User: The target is the chi subunit of DNA polymerase III from Gammaproteobacteria.

Target sequence: MTRVDFYIHDSLSQLAQNILMCRITEKAWKKNHEVFIRCASEKSVKEMDDLLWGFSAESFVPHQCQGENHAAPVIIGDRLSEAIKSDLLVNLGEDVPTSVSKFQRVIEPTGYDEGSRESARARYKYYQDRGFPIFTHKITLS

Starting nanobody, numbered sequentially along the chain: QVQLQESGGGLVQAGGSLRLSCAASGSNSSFLFMGWYRQAPGKQREFVAISVNFKSDDAGSVKGRFTISRDNAKNTVYLQMNSLEPEDTAVYYCNVLEGLDLYWGQGTQVTVSA

Computed backbone of the complex, before any changes:
């Protein structure tokens, strides 16, 4: 059964949330997972690609943008396809993809503004209504 | 344990300037980002500005008036606040991300009088 992990953060900006997602992707890759990062648009794919290259001076995550052939352990794209064989999904889209259950794990951000937080609540309900095991990770410390 | 110390808040008249500082200590590794947020009475905490390894970003409501900068040698982030307006009155919080741990400061009060 696909495991869903929500990372709860209070009031992070979009850039801060994306940095958090880059770090989670790096940790997953270091644990020998193959990751598909699903973005909402081609523009977001490019932004995330740039960010993953540069988010940490101490880290170089091998990745590529989605194409016909995939050799890297981390793929960034805006749509699922049969060519995507990754075991872990990082979902930066607004909806739950119809083929989500092909993944062993799904990483879900909680949103950075009212619209994206509403979308995250809808995705949470989607998983909950369908009996997916959901785990929450609170990032805020004080 | 990461510890954050904010300073530089206070009372200022509209049109004035303040410079906030947040010094981070107790870390063995670099921070992935350092940022500023604010919370006015009766409102939700809102994003102000963030500094990451190769760029920064700020909220539209403060565009052109606030500038974030960072001194990595001192693990300190700054917020230069110019052309202050009464609506900028809030408690200002810094935060940092180390690994997957997000740390918040206790906040510093900024009050802008008309």
């Amino acid at each position: 059964m696909t495991r869903v992990d929500f990372y709860i953060h209070d009031s992070l900006s979009q850039l801060a949330q994306n940095i958090l997602m880059c770090r989670i992707t790096e940790k997953a890759w270091k644990k020998n997972h193959e990751v598909f990062i699903r973005c909402a648009s081609e523009k977001s794919v490019k932004e995330m690609d740039d960010l993953l290259w540069g988010f940490s001076a101490e880290s170089f995550v091998p990745h590529q943008c989605q194409g016909e052939n995939h050799a890297a352990p981390v793929i960034i794209g805006d749509r699922l396809s049969e060519a995507i064989k990754s075991d872990l999904l990082v979902n930066l889209g607004e909806d739950v993809p119809t083929s989500v259950s092909k993944f062993q794990r799904v990483i879900e951000p909680t949103g950075y503004d009212e619209g994206s937080r509403e979308s995250a609540r809808a995705r949470y309900k989607y998983y909950q209504d369908r009996g997916f095991p959901i785990f929450t990770h609170k990032i805020t410390l004080s | 344990q990461v510890q954050l110390q904010e300073s530089g808040g206070g009372l200022v008249q509209a049109g004035g300037s303040l410079r906030l500082s947040c010094a981070a200590s107790g870390s063995n590794s670099s921070f992935l980002f350092m940022g500023w947020y604010r919370q006015a009475p009766g409102k939700q905490r809102e994003f102000v500005a963030i500094s990451v390894n190769f760029k920064s970003d700020d909220a539209g409501s403060v565009k052109g008036r606030f500038t974030i900068s960072r001194d990595n040698a001192k693990n300190t982030v700054y917020l230069q606040m110019n052309s202050l307006e009464p609506e900028d009155t809030a408690v200002y919080y810094c935060n940092v991300l180390e690994g997957l741990d997000l740390y918040w400061g206790q906040g510093t009060q900024v009050t802008v009088s008309a």

Expert: Every structure and outcome here is a computed prediction, not an experimental measurement.

User: What does F54→I/D101→A/L102→V do to the nanobody?

Expert: Predicted affinity is lower. The substitutions shrink one CDR2 and two CDR3 side chains, but neither this variant nor the starting design has a reliable pose, so contacts cannot explain the drop.

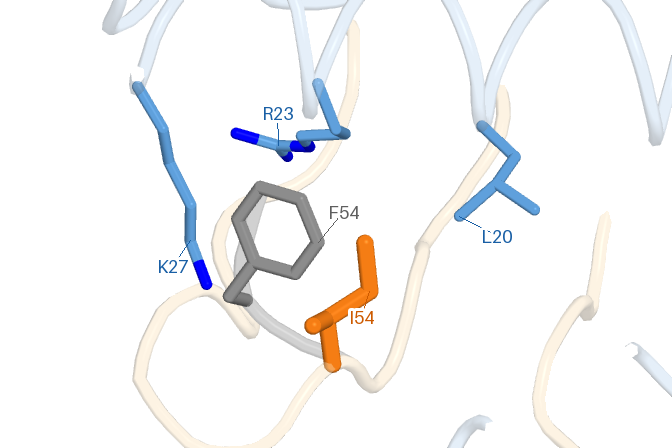
Binder F54→I near target L20, R23 and K27, with the old binder overlaid on the new pose, the old side chain gray, the new one orange and target residues blue. Each close-up shows one of several predicted models, with close polar atoms joined by dashes; the discussion ignores those that don't recur across predictions.

User: And F54→I alone?

Expert: This too is expected to be a weaker binder. A branched aliphatic group replaces the aromatic ring, and the placement stays uncertain.

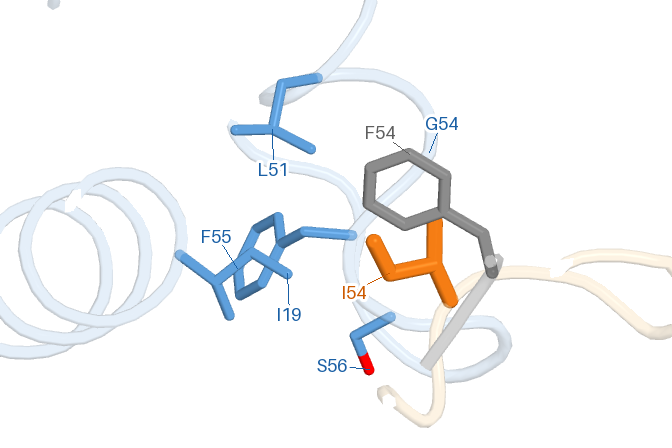
Binder F54→I near target L51, G54 and F55, with the old binder overlaid on the new pose.

User: What about I50→H in CDR2?

Expert: Predicted affinity falls. Histidine is more polar than isoleucine, but there is no dependable pose to show whether that matters.

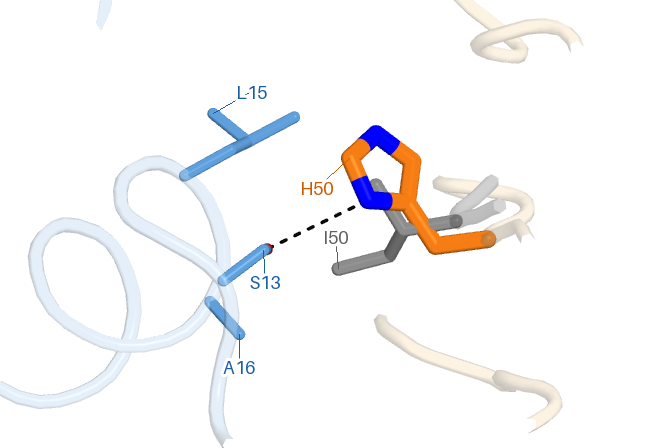
Binder I50→H beside target S13, L15 and A16.

User: How does L102→V fare by itself?

Expert: It gives a weaker predicted binder. The CDR3 side chain loses a carbon, and the binding mode remains unresolved.

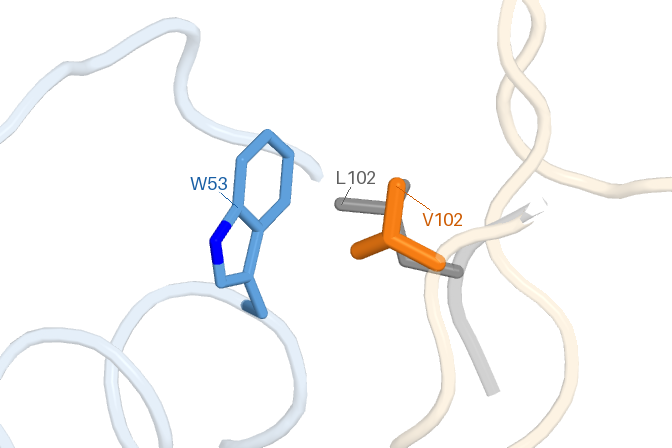
Binder L102→V near target W53, with the old binder overlaid on the new pose.

User: What about S30→L/L97→I/D101→G?

Expert: Predicted affinity is lower. CDR1 gains a hydrophobic group and CDR3 loses a negative charge, with no trustworthy pose to interpret.

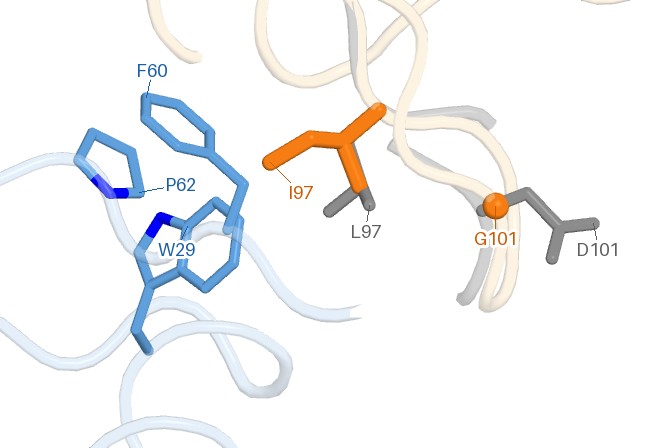
Binder L97→I/D101→G near target W29, F60 and P62, with the old binder overlaid on the new pose.

User: And V52→H/F54→N/G99→Q?

Expert: The variant is expected to bind more weakly. It adds polar groups to CDR2 and CDR3 without settling on the target, so the starting design remains the baseline.

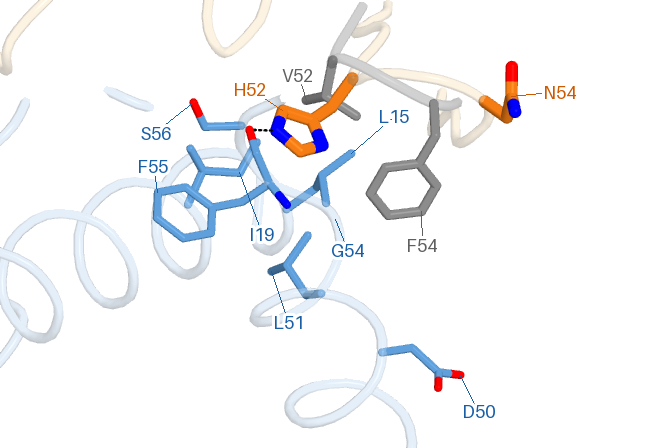
Binder V52→H/F54→N near target L15, I19, L51 and F55.

User: What does G99→D do?

Expert: Predicted affinity is far higher. A confident pose appears, in which the CDR3 aspartate forms salt bridges with R23 and K27 of the target. These positive residues lie one helical turn apart, so a single carboxylate can reach both, which probably anchors the loop. This variant becomes the baseline.

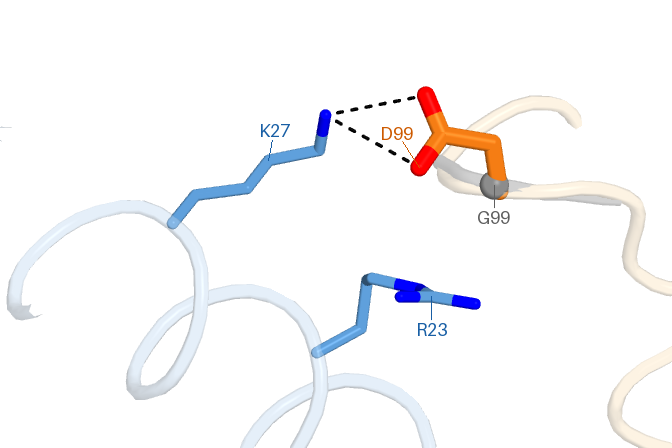
Binder G99→D beside target R23 and K27.

User: On that baseline, what about N53→R/F54→V?

Expert: It is expected to be a much weaker binder. In the baseline's CDR2, N53 hydrogen-bonds to the backbone of target G54, while F54 rests against target L51 and G54. With both replaced, the pose becomes unreliable, and this comparison cannot divide the blame.

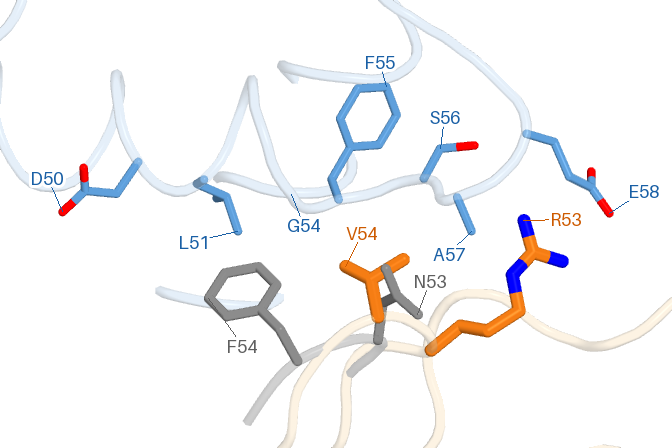
Binder N53→R/F54→V near target L51, G54, F55 and S56.

User: And F54→Q?

Expert: Predicted affinity drops. Glutamine keeps no steady hold where the ring met target L51 and G54, perhaps because a polar amide suits that spot less well. Other contacts shift too. Binder V52 moves from target L15 to F55, binder F33 leaves target L12, and binder W104 gains a contact with target L141 as D101 loses one.

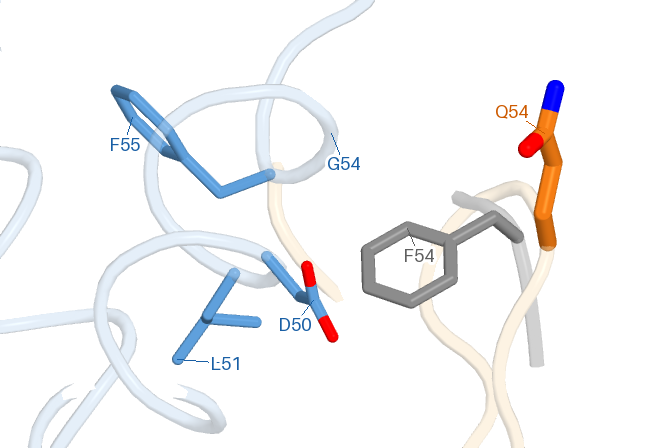
Binder F54→Q near target D50, L51, G54 and F55.

User: What happens with F54→V/S56→T/L102→F?

Expert: Predicted affinity is far lower, and the pose is no longer dependable. Binder S56 has no steady contact in the baseline, but L102 sits against target L12 and I139 and makes backbone hydrogen bonds with I139 and L141. A bulkier ring might disturb that pairing, though the loss of binder F54 could also account for the result.

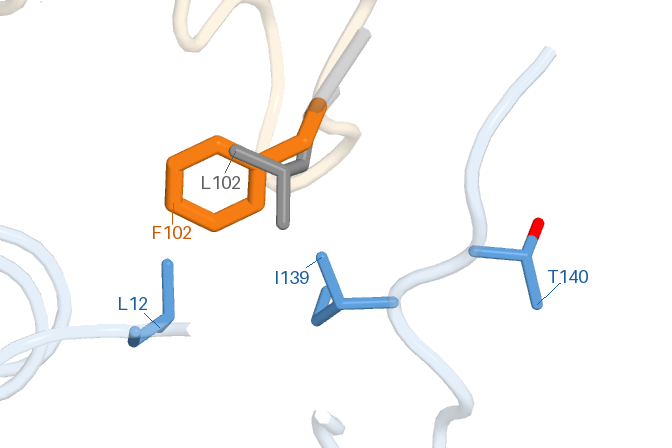
Binder L102→F near target L12, I139 and T140.

User: How about L32→H/F54→I/Y103→F?

Expert: A much weaker binder is predicted, with no settled pose. In the baseline, CDR1's L32 nestles against target I19, R23 and F55, and CDR3's Y103 covers target L141. Histidine may suit the largely hydrophobic site of L32 poorly, but its effect cannot be separated from the other two substitutions.

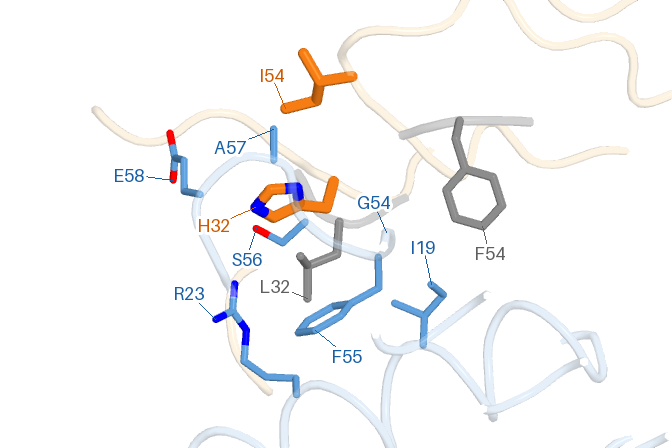
Binder L32→H/F54→I near target I19, R23, G54 and F55, with the variant overlaid on the baseline's pose.

User: What does F33→Y do in CDR1?

Expert: It lowers predicted affinity. Phenylalanine touches target L12, A16 and I19, whereas tyrosine keeps only the last two. The added hydroxyl probably fits this nonpolar patch badly, and a new hydrogen bond from binder S30 to target E58 does not appear to compensate.

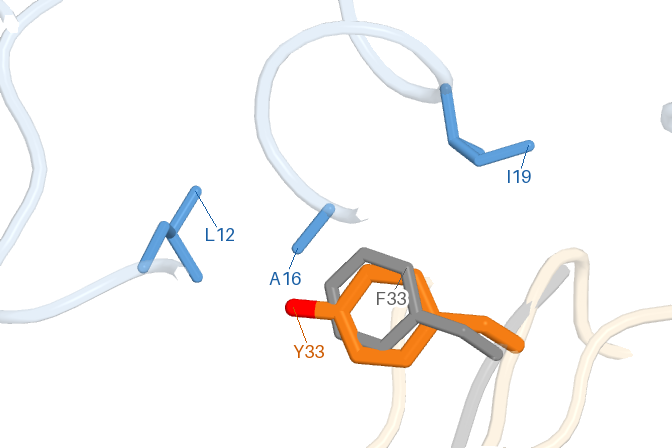
Binder F33→Y beside target L12, A16 and I19.

User: And F54→V/D101→K?

Expert: This is expected to be a weaker binder. Valine still reaches target G54 but not L51. In CDR3, D101 lies against target L141, while its lysine replacement only grazes I139. Binder F33 also loses target L12, so the pose survives with thinner packing.

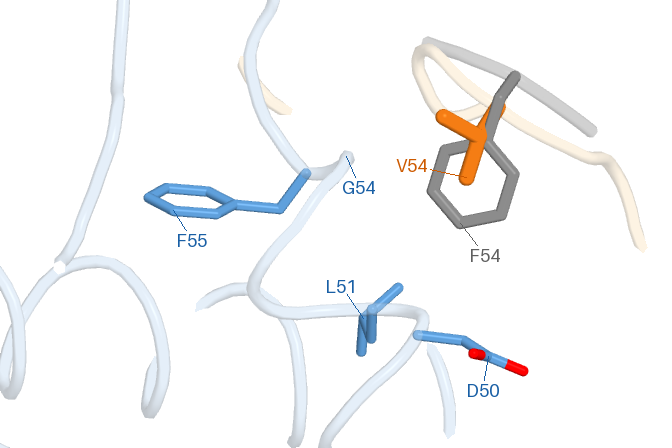
Binder F54→V near target D50, L51, G54 and F55.

User: What about F54→V alone?

Expert: Predicted affinity is much lower. The ring's contacts with target L51 and G54 give way to an uncertain pose. Valine alone is therefore enough to cause a large loss on this baseline, so the earlier large losses that include it say little about the accompanying substitutions. D101→K seems to soften the damage, for reasons the contacts do not show.

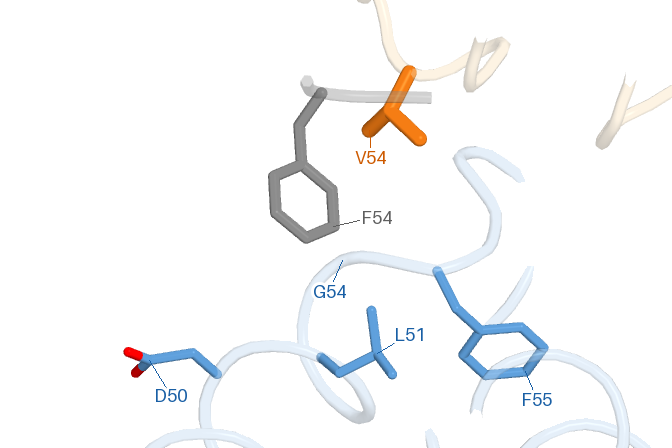
Binder F54→V near target L51 and G54, with the variant overlaid on the baseline's pose.

User: And N53→R/F54→V/K55→G?

Expert: This variant is expected to be a stronger binder, and it becomes the baseline. R53 keeps the hydrogen bond to the backbone of target G54 and also lies along target G54, F55, S56 and A57. Binder V54 and G55 have no steady contacts, so the old packing on target L51, G54 and L15 from these positions is gone. Framework Y37 also loses its hydrogen bond to the backbone of target S11.

Only K55→G separates this from the much poorer N53→R/F54→V, so glycine makes the difference in this setting. Its flexibility may let CDR2 adopt a shape that no longer needs the ring.

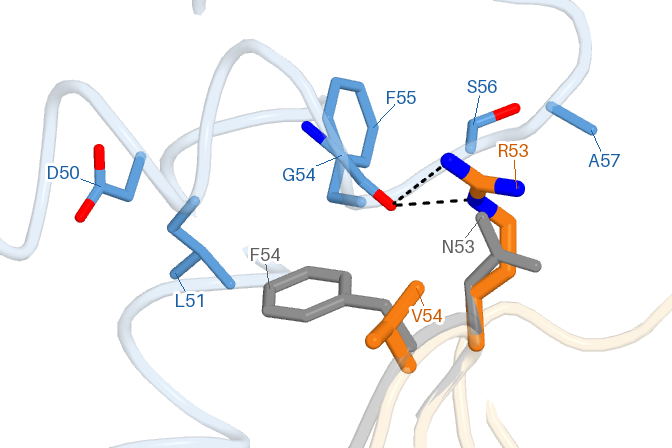
Binder N53→R/F54→V near target L51, G54, F55, S56 and A57.

User: From there, what about R53→L/N95→M/D99→Q?

Expert: Predicted affinity falls sharply, and the pose becomes uncertain. Leucine has no polar side chain to offer the backbone of target G54, and neutral glutamine cannot form salt bridges with target R23 and K27. Binder N95 only brushes target L12 in the baseline. Losing the charge is a plausible cause given G99→D, but it is not isolated here.

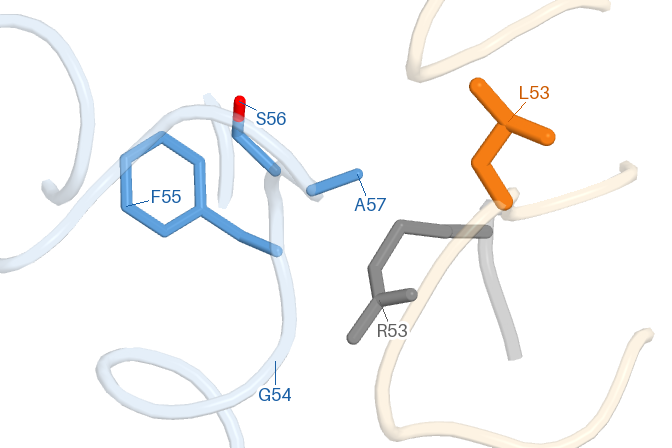
Binder R53→L near target G54, F55, S56 and A57, with the variant overlaid on the baseline's pose.

User: And R53→N/L100→I?

Expert: Predicted affinity is higher, and both substitutions are kept. The restored asparagine holds the hydrogen bond to the backbone of target G54 and lies against F55, S56 and A57, so arginine's length seems unnecessary. In CDR3, L100 touches target R23, I24 and K27, while isoleucine trades I24 for L20. That may fit the helix better, but neither substitution can be credited alone.

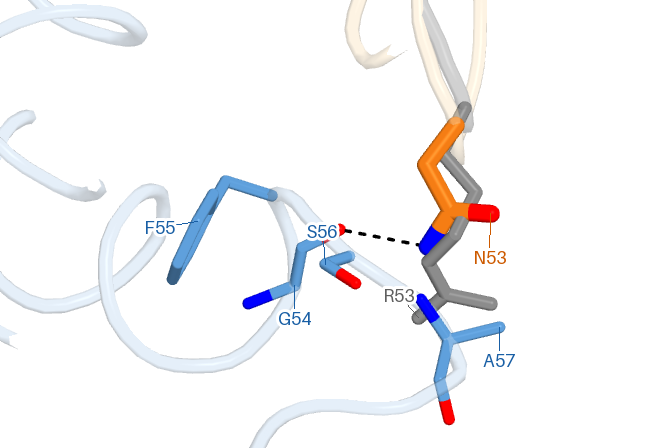
Binder R53→N beside target G54, F55, S56 and A57.

User: Which design is best overall, and what does this target want?

Expert: The best carries F54→V/K55→G/G99→D/L100→I, with a confident pose and far higher predicted affinity than the start.

Final sequence: QVQLQESGGGLVQAGGSLRLSCAASGSNSSFLFMGWYRQAPGKQREFVAISVNVGSDDAGSVKGRFTISRDNAKNTVYLQMNSLEPEDTAVYYCNVLEDIDLYWGQGTQVTVSA

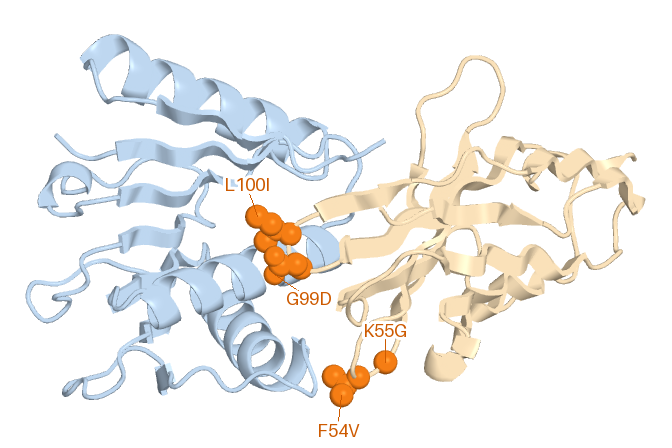
The final complex, with the target pale blue, the binder pale orange and side chains that differ from the start as orange spheres.

Expert: The predictions most clearly favor a negative charge at binder position 99, facing target R23 and K27. They also favor hydrophobic cover along the same helix. Binder L32, F33, I50, V52, L97 and I100 together meet target L15, A16, I19 and L20, while framework Y37 and F47 contact the loop from S11 to S13. Binder D101, L102 and Y103 meet the target's C-terminal stretch, where L102 pairs backbone to backbone with I139 and L141. Several of these positions are never varied, so their support is structural only.

In CDR2, the favored designs have asparagine or arginine at 53, hydrogen-bonded to the backbone of target G54. Position 54 prefers phenylalanine while K55 is present, and valine appears in improved designs only alongside G55. The predictions argue against a hydroxyl on binder F33, against shrinking F54 on its own and, less directly, against neutralizing D99.